The target is the KTSC domain-containing protein from Dawidia soli, possibly a single domain of it: MDRYKNLQGNSGITSYSIERDSIIVAFKGGHTYKYNHAITGKEHVQNMKTLAREGRGLSTYISRYVKDLYAEQVS

The starting binder is a nanobody, numbered sequentially along its chain: QVQLQESGGGLVQPGGSLRLSCAASGSIDDDWLMGWYRQAPGKQREQVATIIGETVPIYADSVKGRFTISRDNAKNTVYLQMNSLKPEDTAVYYCNAERPVSRGRVYESWGQGTQVTVSS

Here is the predicted structure of the unmutated complex.
């Protein structure tokens, strides 16, 4: 898991992990979700990977466009 | 405080192109989400294109492949390149800037709008 830079300073996201067809996102409070091409969609996963690397906008993107379309809750 | 000034609207024929600009003044940085919305008469304002984070564009399905949003942070300016324009693209185009503040709240600023008319 890579630390989310949180450059905006107000994200609930702490870390992420990038895989070929998915991204895993960990939130404050210990909840972790996997988003993949099959359930979430390829375009969403690609955008989420880019935002995770940039360190800003990821939680906004999830809340506005992805919402609860995760493939599984890992923890 | 952020103020937004749109420019570049006008009258074009179907198939034509326009480039809209939105210059931001005040204390704006990479934390602001910037984008374009449009409103046709009698319709609700709808998202056209937004830049999320630094580089991630989001487009309405009706404009994908025809419109390109870009951002120049050095100039605090967002551009909308509109190609292959159709009569249904006719609307007032508004620049929007949003800054997340807390608990899902955002501080918003809107430009005055610039008219785009696509007609033969």
């Amino acid at each position: 898991m890579d630390r989310y830079k949180n450059l905006q300073g107000n994200s609930g996201i702490t870390s992420y992990s990038i895989e070929r067809d998915s991204i895993i996102v960990a939130f404050k409070g210990g909840h972790t979700y996997k988003y993949n091409h099959a359930i979430t969609g390829k375009e969403h996963v690609q955008n989420m990977k880019t935002l995770a690397r940039e360190g800003r906008g990821l939680s906004t993107y999830i809340s506005r466009y992805v919402k609860d379309l995760y493939a599984e809750q890992v923890s | 405080q952020v103020q937004l000034q749109e420019s570049g609207g006008g009258l074009v024929q179907p198939g034509g192109s326009l480039r809209l600009s939105c210059a931001a003044s005040g204390s704006i940085d990479d934390d602001w989400l910037m984008g374009w919305y449009r409103q046709a008469p009698g319709k609700q304002r709808e998202q056209v294109a937004t830049i999320i984070g630094e580089t991630v564009p989001i487009y309405a399905d009706s404009v994908k492949g025809r419109f390109t949003i870009s951002r120049d942070n050095a100039k605090n300016t967002v551009y909308l390149q509109m190609n292959s324009l159709k009569p249904e693209d006719t609307a007032v185009y508004y620049c929007n800037a949003e800054r997340p503040v807390s608990r899902g709240r955002v501080y918003e600023s809107w430009g005055q709008g610039t008219q785009v008319t696509v007609s033969s």

All structures here are computed, and the effect of each change is inferred from how a model rates the interface, not from measurement.

The first variant, Gly104Pro/Val106Glu, is predicted to improve binding. Neither CDR3 position holds a lasting contact with the target before or after, and the binder's Gln47 actually loses a hydrogen bond to the target's Tyr65, so the contacts don't explain the gain. This becomes the parent sequence.

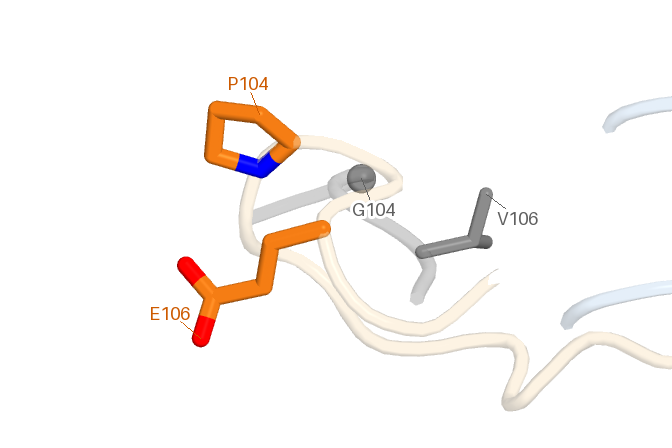
Val106Glu and Gly104Pro, with old side chains in gray and new ones in orange; target residues, blue in these views, are too distant to appear here. These views use one predicted model apiece and draw its polar contacts as dashes; the text goes by what most predictions agree on, which may be fewer bonds.

Gly53Tyr/Thr55Val/Pro100Leu is a far poorer predicted binder, and the model cannot place it reliably. In the parent, Gly53 in CDR2 skims the target's Leu51, Glu54, Arg56 and Gly57. Thr55 hydrogen-bonds to the target's Glu54, and Pro100 in CDR3 touches its Asn10 and Thr60. Crowding by tyrosine or loss of the threonine hydroxyl could each matter, but the three changes can't be separated.

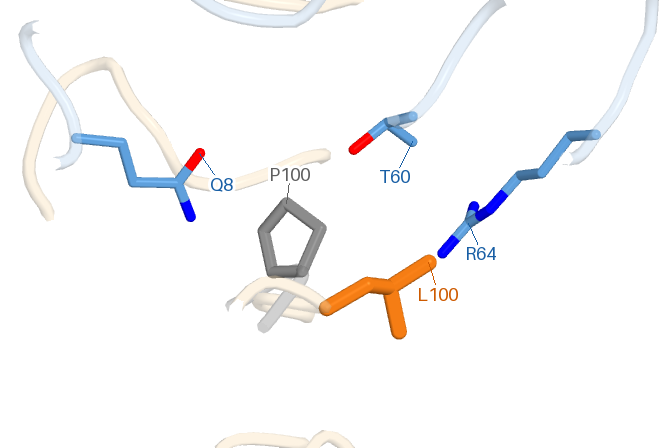
Pro100Leu, with the target's Gln8, Thr60 and Arg64.

Glu106Leu is predicted to impair binding severely. Like the glutamate, the leucine finds no stable partner. The binder shifts, gaining some CDR1 contacts but losing the salt bridge from its Asp31 to the target's Arg56 and a backbone hydrogen bond from CDR2. Any harm seems indirect, and the parent stays.

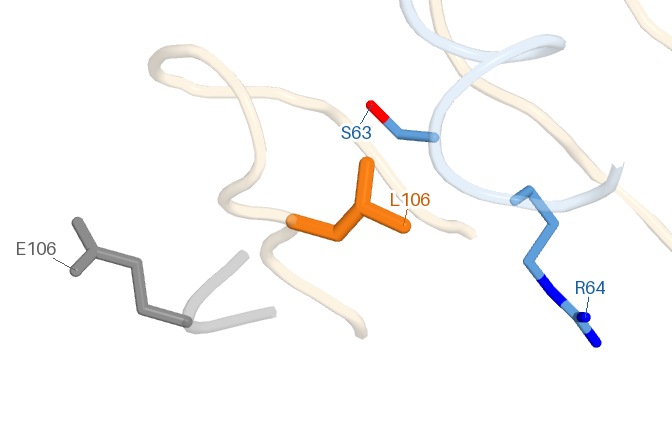
Glu106Leu, with the target's Ser63 and Arg64.

With Gly53Lys, predicted binding falls sharply, and no dependable docking emerges. This time position 53 changes alone. Glycine has no side chain and lies close to the target, so a long lysine probably has no room, and its charge would sit near the target's Arg56.

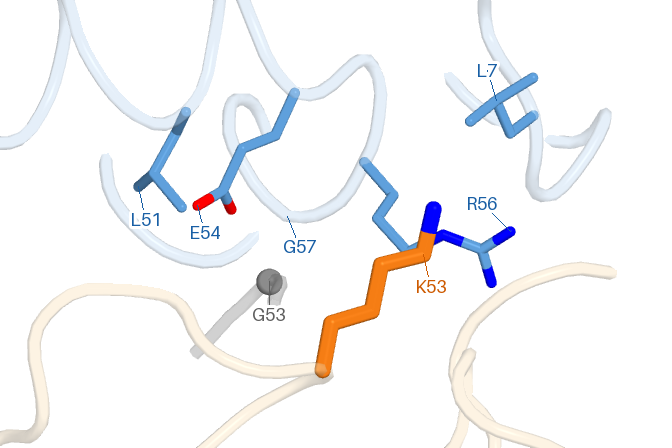
Gly53Lys, with the target's Leu7, Leu51, Glu54, Arg56 and Gly57.

Next door, Glu54Asn gives a poorer predicted binder. Both chains have a Glu54, and the binder's lies against the target's, making a backbone hydrogen bond to it and a salt bridge to the target's Arg56. Asparagine removes the like-charge pairing, but only grazes Arg56, and the binder's Thr55 loses a backbone hydrogen bond too. The glutamate's contacts apparently outweigh its repulsion.

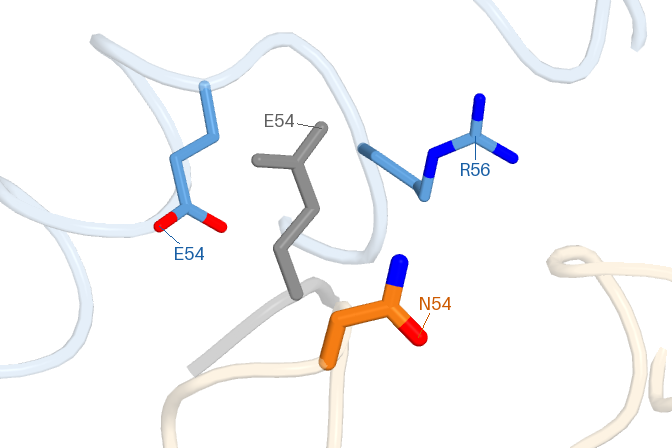
The binder's Glu54Asn, with the target's Glu54 and Arg56.

Ile58Phe/Pro100Ser leaves predicted binding about the same. Ile58 in CDR2 rests against the target's Tyr61 and Tyr65; phenylalanine keeps Tyr65 and trades Tyr61 for Glu43 and His44. Serine gives up proline's backbone hydrogen bond to the target's Asn10 and bonds to Thr60 and Ser63 as the binder shifts. Gains and losses may cancel, and neither change is kept.

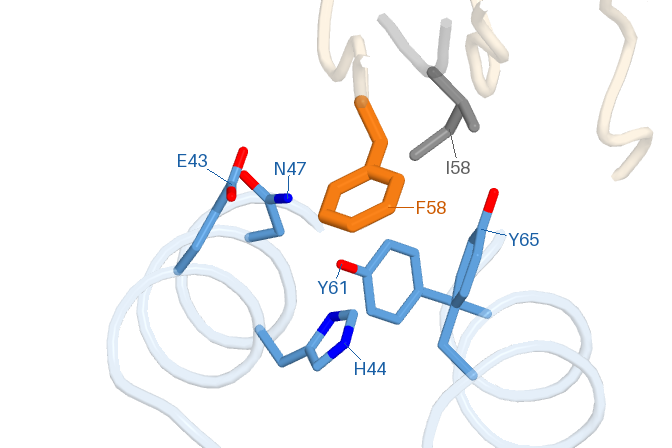
Ile58Phe, with the target's Glu43, His44, Asn47, Tyr61 and Tyr65.

Glu54Val is predicted to impair binding greatly. Valine keeps the backbone hydrogen bond to the target's Glu54 and still touches Arg56, but cannot form a salt bridge. The binder's Thr55 again loses its backbone bond. Both neutral replacements share these losses, which suggests that the acid helps anchor this loop.

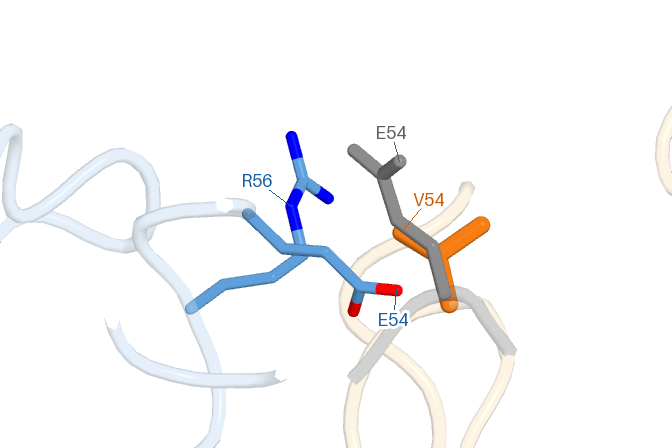
The binder's Glu54Val, with the target's Glu54 and Arg56.

Gly53Leu/Ile58Asp is a much poorer predicted binder, with no trustworthy placement. Leucine adds bulk where glycine nearly meets the target, while aspartate puts a charge where isoleucine lay against two target tyrosines. Either could be responsible, though the result echoes that of lysine at 53.

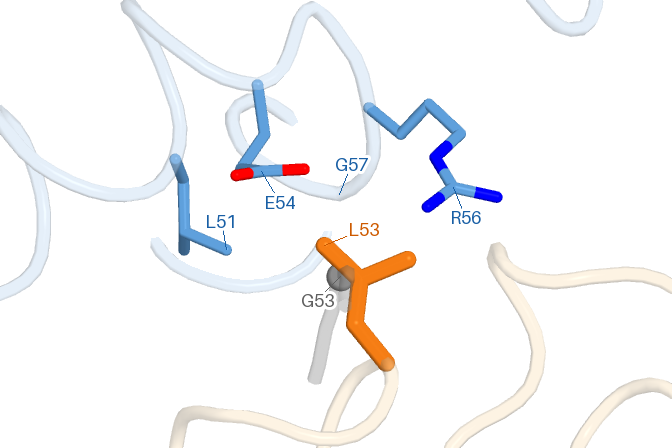
Gly53Leu, with the target's Leu51, Glu54, Arg56 and Gly57.

Ser102Glu makes no appreciable difference to predicted binding. This CDR3 serine only brushes the target's Asn10, and the glutamate settles on nothing, as fits a position at the edge of the interface. The parent is unchanged.

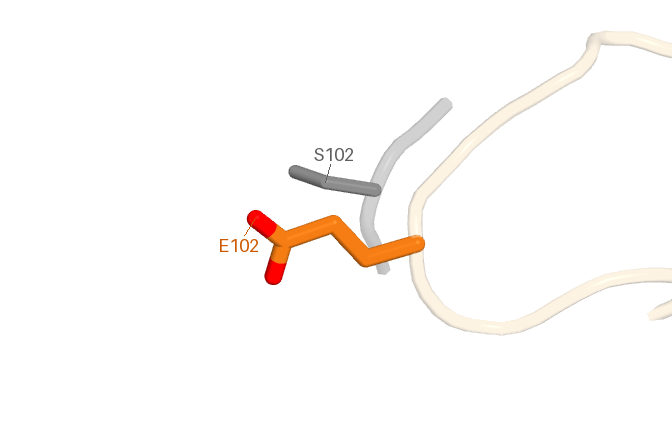
Ser102Glu, with no target residue near enough to show.

Asp30Ser/Pro100Ala is predicted to impair binding badly. In CDR1, Asp30 has only slight contact with the target's Arg56 in this parent, and serine forms a hydrogen bond to it. Alanine stays against the target's Thr60 but loses the backbone bond to Asn10. That bond also went in the serine variant at 100 without a net cost, and new hydrogen bonds appear elsewhere here, so the contacts leave this drop unexplained.

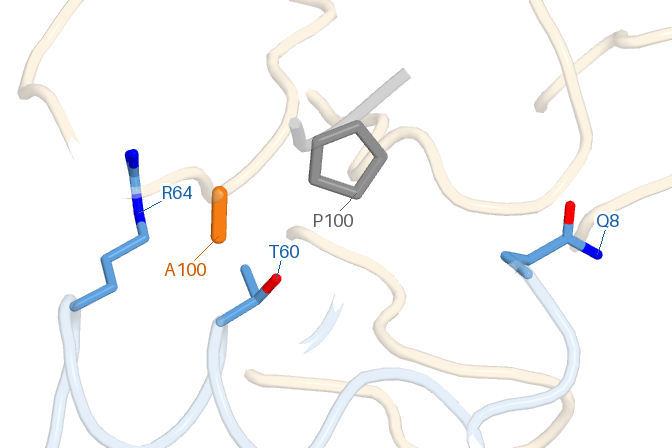
Pro100Ala, with the target's Gln8, Thr60 and Arg64.

Asp30Leu yields a better predicted binder. Where aspartate hardly reached the target's Arg56, leucine lies against it, and the binder's Gln47 regains its hydrogen bond to the target's Tyr65. Arginine has a hydrocarbon stem and a flat head, both plausible surfaces for a nonpolar neighbor. Leu30 joins the parent sequence.

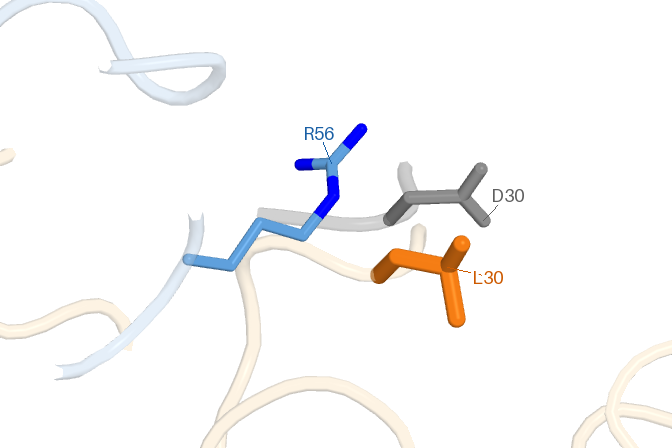
Asp30Leu, with the target's Arg56.

Ser102Glu/Pro104Gly is predicted to improve binding further. Position 102 has no lasting contact either way, but the restored glycine makes a backbone hydrogen bond to the target's Arg64, which proline did not. Since Ser102Glu alone was neutral in the previous parent, the flexible glycine is the likelier contributor. Both changes are carried forward.

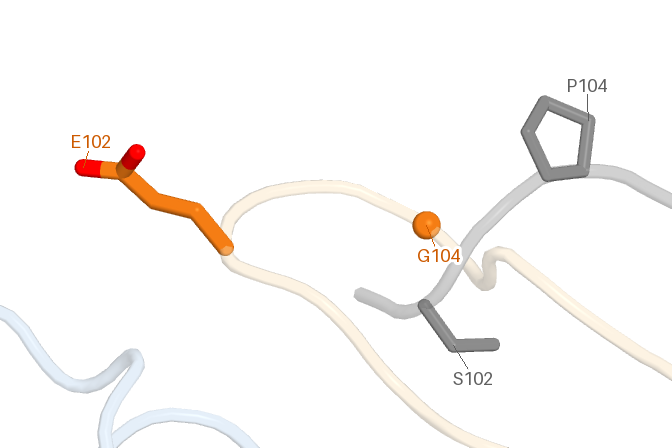
Ser102Glu and Pro104Gly, with no target residue within drawing range.

Glu98Asn makes a far poorer predicted binder. Glu98 in CDR3 forms a salt bridge with the target's Arg64, which the shorter, neutral asparagine scarcely reaches. Other contacts rearrange as well: the binder's Asp31 leaves the target's Arg56 for Gly57 and Thr60. The charge pair at 98 probably helps hold the binder in place.

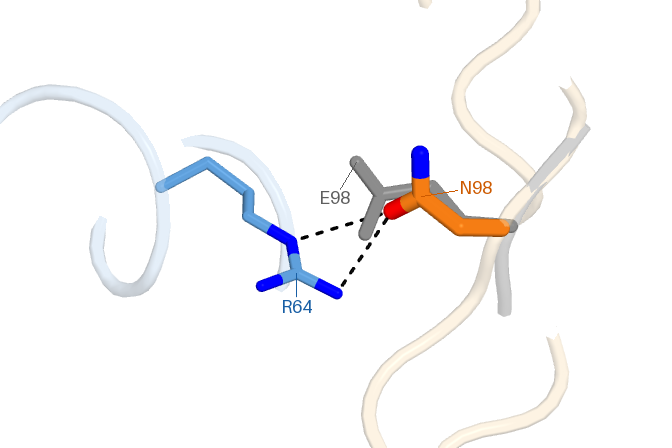
Glu98Asn, with the target's Arg64.

Pro57Arg/Arg99Val/Glu106Leu is predicted to improve binding. Position 57 in CDR2 stays clear of the target, and valine at 99 drops arginine's faint contact with the target's Gln8. The binder shifts, and Leu106 now nestles against the target's Thr60, Ser63 and Arg64, while the binder's Asp29 hydrogen-bonds to the target's Gln8 and Asn10. Glu106Leu alone did badly in an earlier parent, so its value seems to depend on the surrounding sequence, and no single change can take the credit. All three enter the parent sequence.

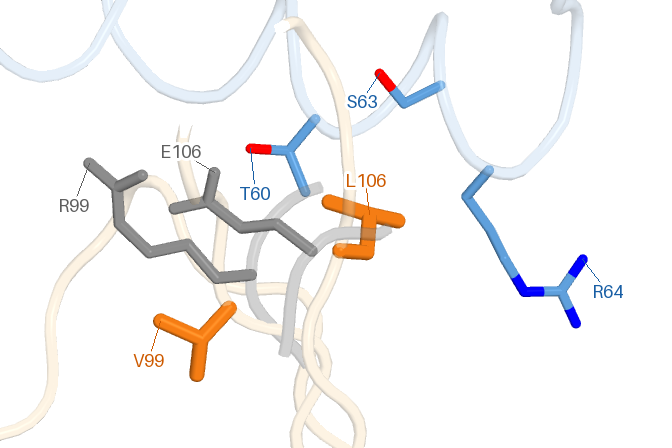
Glu106Leu and Arg99Val, with the target's Thr60, Ser63 and Arg64.

Asp31Leu/Thr50Ser is predicted to impair binding heavily. Asp31 in this parent touches the target's Gln8 and hydrogen-bonds to Asn10, Gly57 and Thr60. Leucine keeps none of this, and the binder's Asp29 loses its hold on Gln8 and Asn10 too. Position 50 just grazes the target's Tyr65 with either residue, so the collapse of the polar CDR1 network is the likelier cause, although it isn't tested alone.

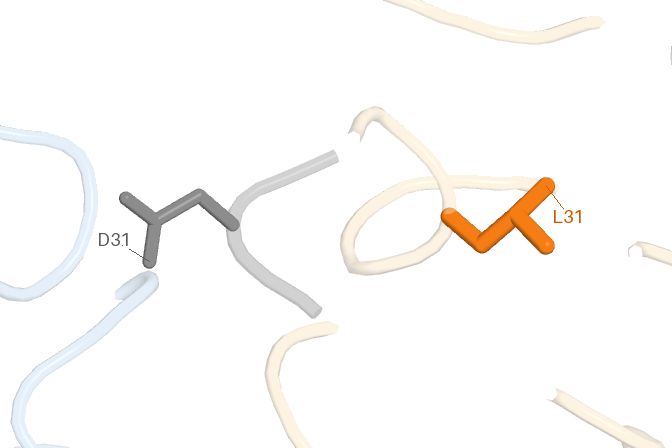
Asp31Leu, with no target residue close enough to appear.

Ile52Arg/Val56Met/Gly104Asp is a much poorer predicted binder, and its position on the target becomes uncertain. In the parent, Ile52 sits among the target's Leu51, Gly57, Thr60 and Tyr61, and Val56 meets its Asn47, Thr50 and Leu51. The backbone of Gly104 now bonds to the target's Ser63. A charged arginine and a longer methionine may fit poorly on this largely nonpolar patch, and aspartate may restrict CDR3, but their effects can't be told apart.

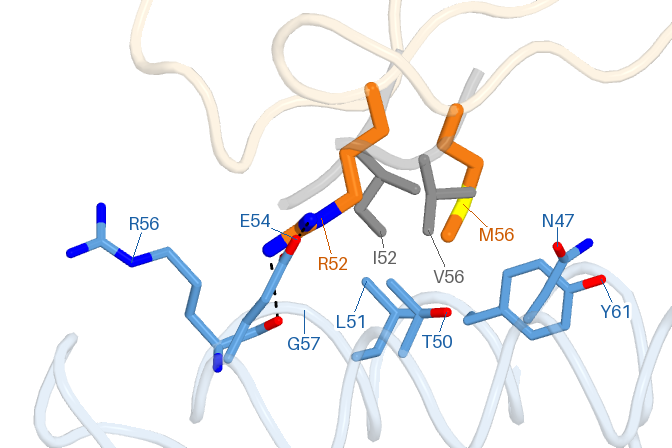
Ile52Arg and Val56Met, with the target's Asn47, Thr50, Leu51, Glu54, Arg56, Gly57 and Tyr61.

The best design overall is therefore the parent that emerged from Pro57Arg/Arg99Val/Glu106Leu. Relative to the start it carries Asp30Leu/Pro57Arg/Arg99Val/Ser102Glu/Val106Leu, and it is a far better predicted binder with a confidently modelled interface.

Its sequence is: QVQLQESGGGLVQPGGSLRLSCAASGSIDLDWLMGWYRQAPGKQREQVATIIGETVRIYADSVKGRFTISRDNAKNTVYLQMNSLKPEDTAVYYCNAEVPVERGRLYESWGQGTQVTVSS

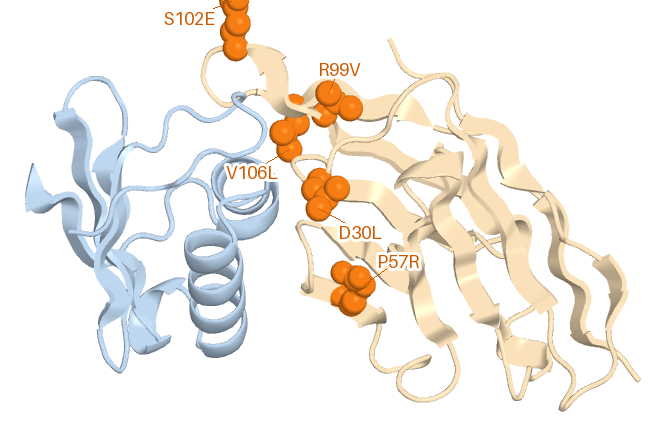
The whole final complex, with the target in pale blue, the binder in pale orange and side chains that differ from the start as orange spheres.

For this target, the predictions favor a binder that meets two arginines with acids: binder Glu54 for the target's Arg56, and binder Glu98 for its Arg64. Single changes support both, and also support a nonpolar leucine at binder position 30 against Arg56.

The evidence elsewhere comes mostly from combined changes and modelled contacts. The binder's Ile52, Val56 and Ile58 offer compact nonpolar side chains to the helical surface around the target's Leu51, Tyr61 and Tyr65, while Leu33 and, in the right sequence context, Leu106 cover its Thr60 and Arg64. Polar side chains suit the rest: the binder's Asp29 and Asp31 bond to the target loop bearing Gln8 and Asn10, and its Thr55 bonds to the target's Glu54. Glycine is favored at binder position 53, where space looks tight, and probably at 104, where the backbone makes the contact.

The predictions argue against bulk at binder position 53 and against neutralizing Glu54 or Glu98. More tentatively, they also disfavor a nonpolar residue at 31 and charges at 52 or 58.